A helix-borne glutamate, with a proline beside it and hydrophobic side chains nearby, marks the site considered here on an O-methyltransferase from Streptosporangiales. The binder is a nanobody, numbered sequentially along its chain. All structures and outcomes are computed predictions, and real binding may differ.

Target sequence: MEVGSGCGVSGVYLMRGMPKDAVLTSVDIEPEHQRLAKQAYREAGLSGFRTRMIIGPALEVLPRLTDGAYDMVFCDAAKREYPEYLVDALRLLRPGGVVAFDNALWHDRVADPDRRDPDTEAIREVHRMIREDDRLVPLLIPVGDGLLCAVRRD

Starting nanobody: QVQLQESGGGLVQTGGSLRLSCKASGRTSDLFSQAWSRQAPGKQREFVASILLRIGIPYYSGSVKGRFTVSRDNAKETVYLQMNDLKPEDSAVYYCAARRRRPGPRASGGYDYWGRGTQVTVSS

That glutamate is the target's Glu84. Each candidate alters the reference, the best design so far, so substituted residues are always the binder's and their contact partners the target's.

Glutamine in place of both Arg99 and Arg100, in CDR3, is predicted to be very harmful. Arg99 forms salt bridges with the target's Glu84 and Asp88, while Arg100 only grazes Val87. The candidate has no reliable placement, plausibly because neutral glutamine cannot replace those bridges.

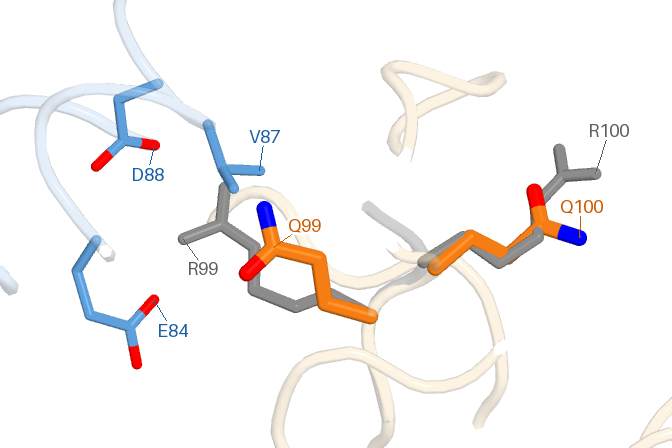
Glutamines at 99 and 100, overlaid on the earlier pose near Glu84, Val87 and Asp88, with old side chains gray, new ones orange and target residues blue. The close-ups each come from a single predicted structure, whose polar contacts are dashed; the text follows the consensus of the predictions, so the two can differ.

With asparagine in place of Ser33 in CDR1 and aspartate in place of Ser50 in CDR2, the nanobody is much less likely to bind, by the model. Both serines lie at the edge of Glu84, where added bulk or negative charge may interfere, and no dependable pose emerges.

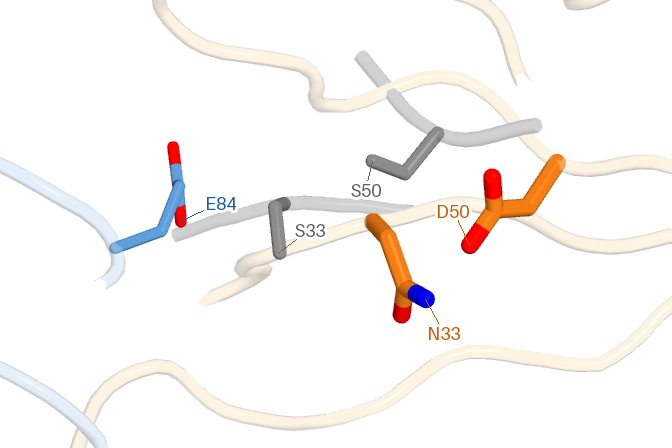
Asn33 and Asp50 with the target's Glu84.

Valine in place of Ile57 in CDR2, with lysine in place of Arg99, is predicted to be harmless but no improvement. The shorter valine keeps Pro118 and loses Ala122, while lysine preserves both salt bridges, suggesting that positive charge suffices here. The reference stands.

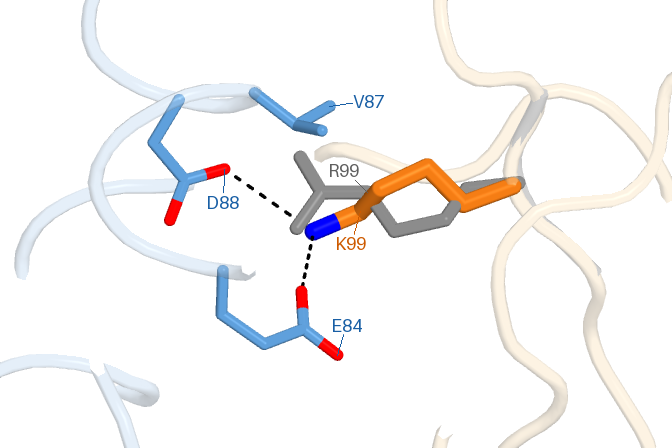
Lysine in place of Arg99, with Glu84, Val87 and Asp88.

Threonine in place of Ser50 and lysine in place of Ile55, in CDR2, are together predicted to be very harmful. Ile55 rests against Glu125, but the target's Arg128 is nearby and could repel a lysine. The pose becomes too uncertain to tell.

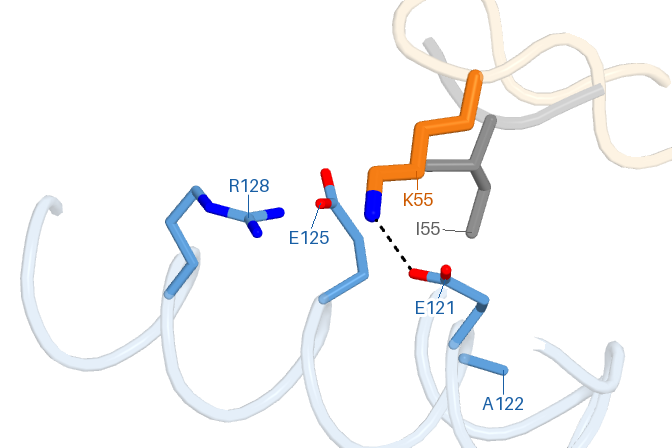
Lysine in place of Ile55, with Glu121, Ala122, Glu125 and Arg128.

Binding is far less likely, by the model, with phenylalanine in place of Leu52 in CDR2 and lysine in place of Arg102 in CDR3. Leu52 fits against Pro83 and Glu84, and Arg102 pairs with Asp133 and Asp134. No convincing complex results; since lysine keeps the charge, crowding by the ring is one possible cause.

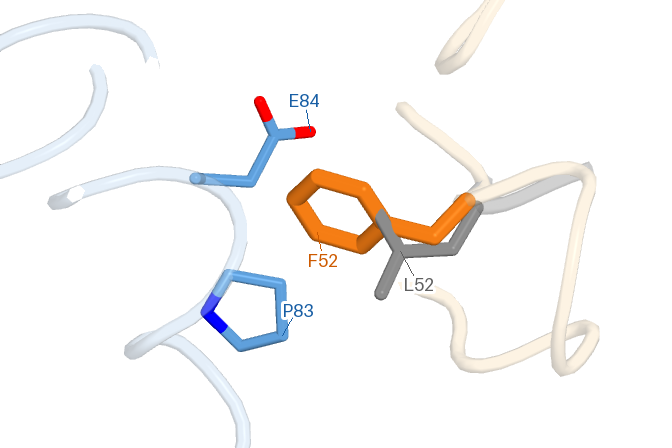
Phenylalanine in place of Leu52, overlaid on the earlier pose by Pro83 and Glu84.

Tyrosine in place of both Leu52 and Arg99 is also predicted to be very harmful. It puts another ring where leucine meets Pro83 and removes the charge facing Glu84 and Asp88. Either could explain the lack of a settled pose.

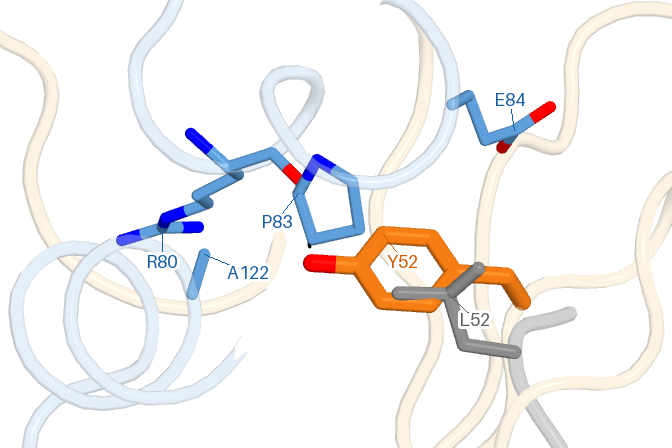
Tyrosine in place of Leu52, with Arg80, Pro83, Glu84 and Ala122.

Arginine in place of Tyr59 in CDR2, with proline in place of Arg102, is predicted to be helpful. Tyr59 lies against the target's Leu59, Arg80, Glu81 and Glu84 and hydrogen-bonds to the Arg80 backbone; arginine trades that bond for salt bridges with both glutamates. Proline gives up the bridges to Asp133 and Asp134 but ends a possible repulsion from Arg135. Although the framework's Phe47 also loses Glu60, the pair is carried into a new reference.

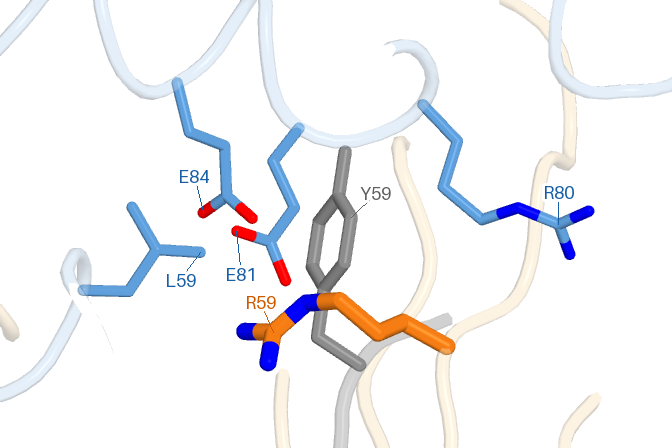
Arginine in place of Tyr59, with the target's Leu59, Arg80, Glu81 and Glu84.

Lysine in place of Phe32 in CDR1 and serine in place of Pro102 make binding much less likely, by the model. Phe32 covers Pro83, Glu84, Val87 and Met129, whereas Pro102 only brushes Arg135. A charge on that largely hydrophobic patch may be why no reliable pose remains.

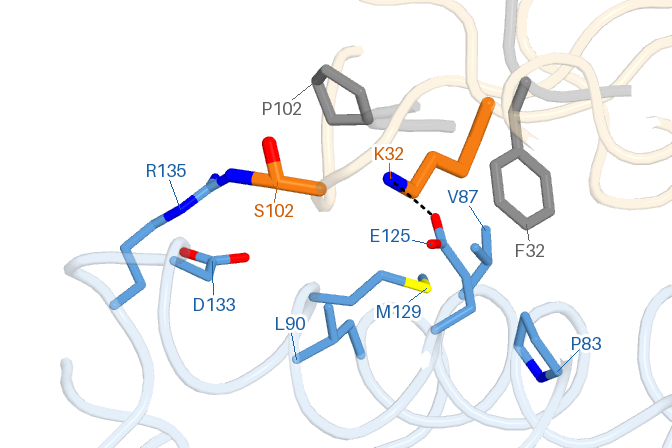
Lys32 and Ser102, with target residues including Pro83, Val87, Met129 and Arg135.

Threonine in place of Ser33, with aspartate in place of Ser50, is predicted to be very harmful. The hydrogen bond Ser33 now makes to Glu84 disappears, as does the bridge from the binder's Arg59 to it. Asp50 sets its own negative charge beside that glutamate, and repulsion would fit both candidates containing it.

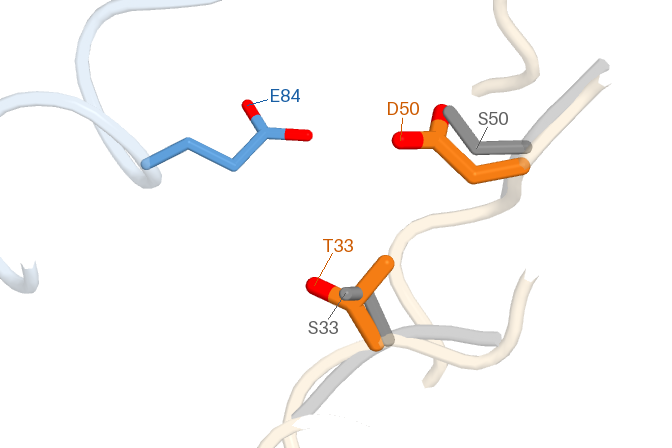
Asp50 and Thr33 with the target's Glu84.

Leucine in place of Ile57 and methionine in place of Gly110, in CDR3, make the nanobody more likely to bind, by the model. Leucine retains Pro118 and Ala122 but loses Glu121. Where glycine scarcely reaches Pro63, methionine lies against the target's Leu59 and Glu84. This added packing may outweigh losses elsewhere, of the Arg59 bridge to Glu84 and the Pro103 contact with Val87. Both substitutions enter the reference.

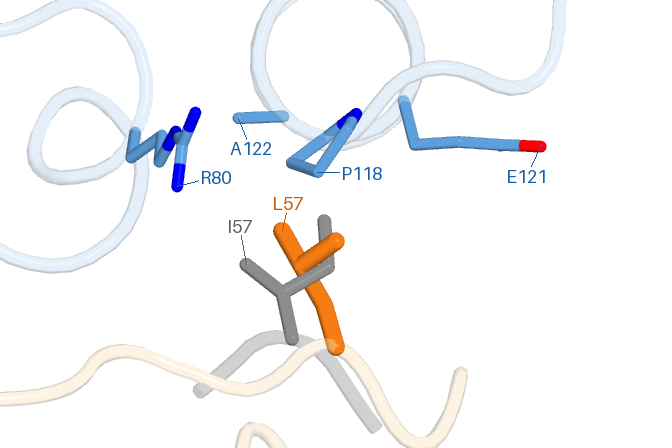
Leucine in place of Ile57, with Arg80, Pro118, Glu121 and Ala122.

Arginine in place of Phe32, with isoleucine in place of Leu57, is predicted to be very harmful. Isoleucine has served at 57 before, so the uncertain pose more probably reflects another charge against Val87 and Met129.

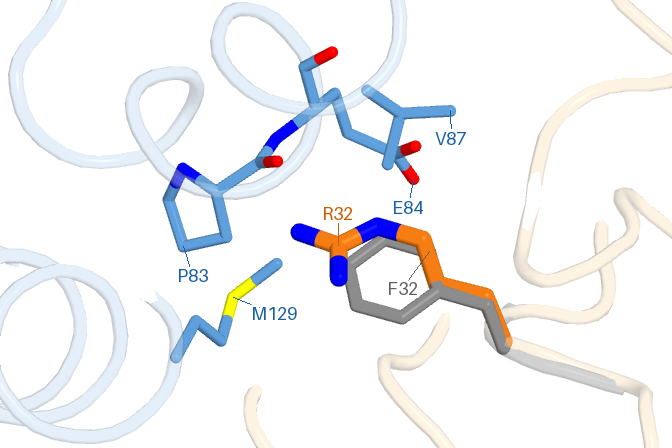
Arginine in place of Phe32, overlaid on the earlier pose by Pro83, Glu84, Val87 and Met129.

In CDR3, tyrosine in place of Pro103 and aspartate in place of Arg106 leave binding far less likely, by the model. Proline only skims Arg135; tyrosine reaches Asp133, while aspartate loses the arginine's contact with Asp67 and finds no stable partner. The nanobody shifts, and its Arg101 parts from Met129 and Asp133.

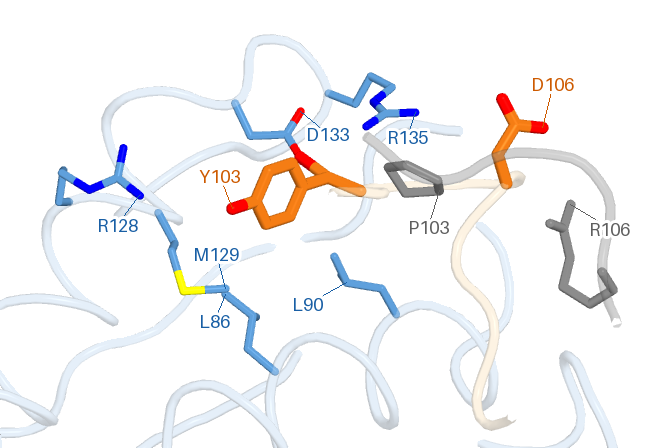
Tyr103 and Asp106, with the old binder overlaid on the new pose near Leu90, Met129, Asp133 and Arg135.

Glutamate in place of Ser33 and serine in place of Arg59 are predicted to be very harmful. The first puts an acid where serine hydrogen-bonds to Glu84, and the second removes the salt bridge to Glu81. No credible pose is found, consistent with a poorer charge match.

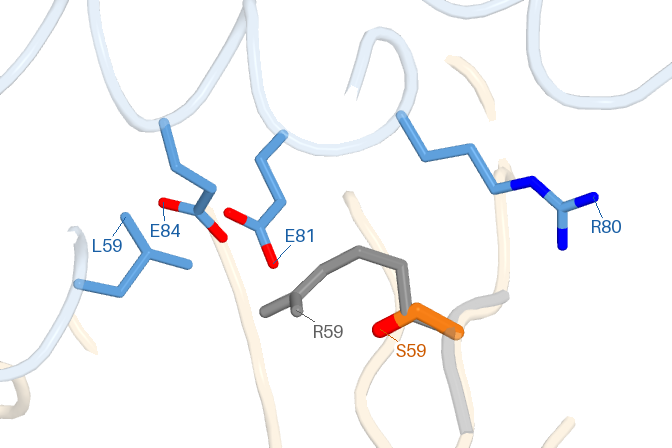
Serine in place of Arg59, overlaid on the earlier pose by the target's Leu59, Arg80, Glu81 and Glu84.

By the model, binding is much less likely with lysine in place of Arg99 and tyrosine in place of Pro103. Lysine still bridges to Glu84 but loses its backbone, Asp88 and Val87, while tyrosine merely grazes Arg135. Lysine was tolerated earlier and both Tyr103 candidates shift the pose, so the proline may help shape the loop.

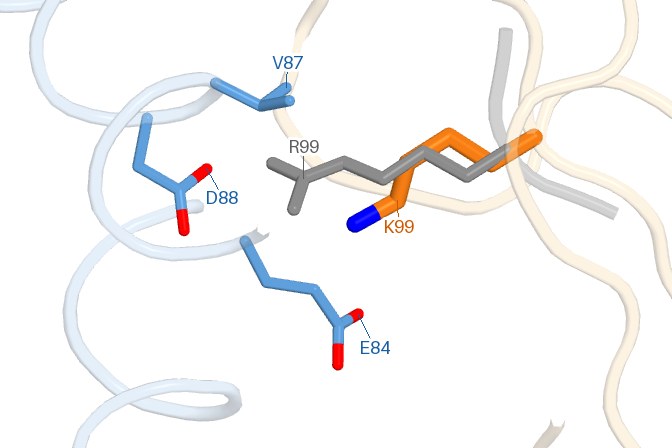
Lysine in place of Arg99, with Glu84, Val87 and Asp88.

Leucine in place of Phe32, with isoleucine in place of Arg54 in CDR2, is predicted to be very harmful. Leucine no longer reaches Val87. Isoleucine touches Glu125 but cannot keep the arginine's salt bridge there, and loses Arg128; the neighbouring Ile55 and Leu57 also shed contacts.

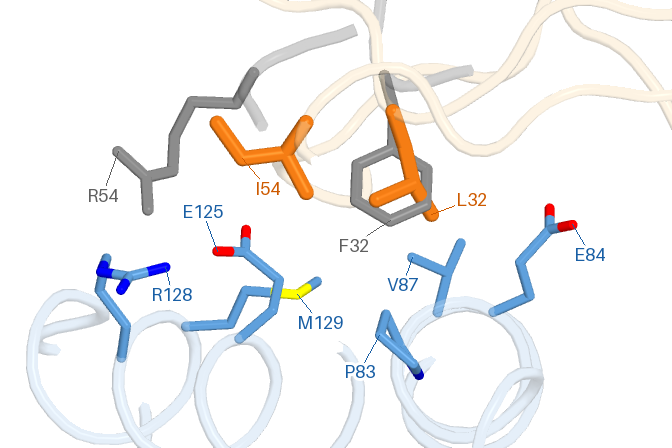
Leu32 and Ile54, with Pro83, Glu84, Val87, Glu125, Arg128 and Met129.

Leucine in place of Phe32, with tyrosine in place of Arg101 in CDR3, is predicted to be helpful, and both are kept. Leucine holds only Glu84 and Met129. Arg101 touches Met129 and bridges to Asp133, close to the like-charged Arg135; tyrosine instead spreads across Leu86, Val87, Leu90 and Met129 and hydrogen-bonds to Asp133. The binder's Pro103 also settles onto Val87 and Leu90. The ring probably compensates for the smaller leucine, whose presence here suggests that losing Arg54 hurt the preceding candidate.

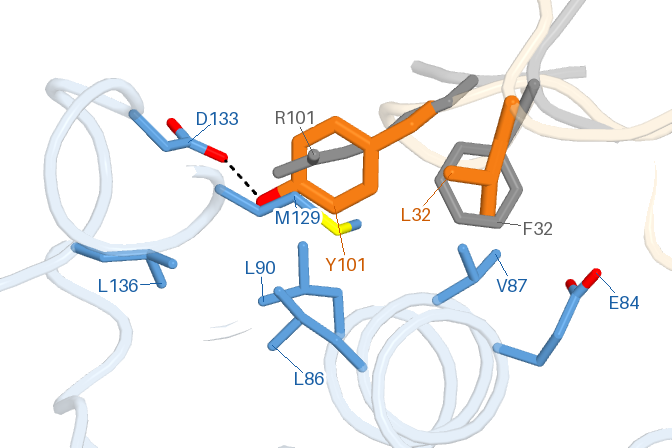
Tyr101 and Leu32, with Glu84, Leu86, Val87, Leu90, Met129, Asp133 and Leu136.

This candidate is the best overall, with a confidently predicted interface, and is far more likely to bind than the start, by the model. It carries Leu32, Leu57, Arg59, Tyr101, Pro102 and Met110.

Final nanobody: QVQLQESGGGLVQTGGSLRLSCKASGRTSDLLSQAWSRQAPGKQREFVASILLRIGLPRYSGSVKGRFTVSRDNAKETVYLQMNDLKPEDSAVYYCAARRYPPGPRASGMYDYWGRGTQVTVSS

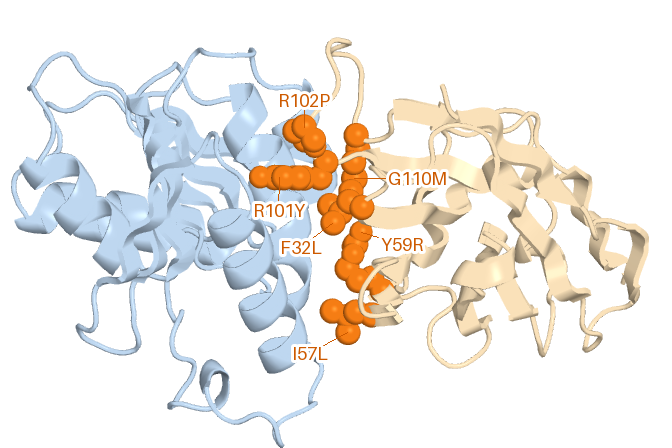
The final complex, target pale blue and binder pale orange, with side chains that differ from the start as orange spheres.

The predictions favor positive charge facing the target's acids: the binder's Arg99 at Glu84 and Asp88, Arg59 at Glu81, and Arg54 at Glu125. Around Glu84 they favor small serines at binder positions 33 and 50 and leucine at 52. Hydrophobic side chains suit 32, 55, 57 and 110, with tyrosine at 101 covering the target's Val87, Leu90 and Met129, and prolines at 102 and 103. Because substitutions come in pairs, these preferences remain inferences, as do the features to avoid: acids beside Glu84, positive charge at 32 or 55, aromatic rings at 52 or 103, and loss of the charge at 54 or 99.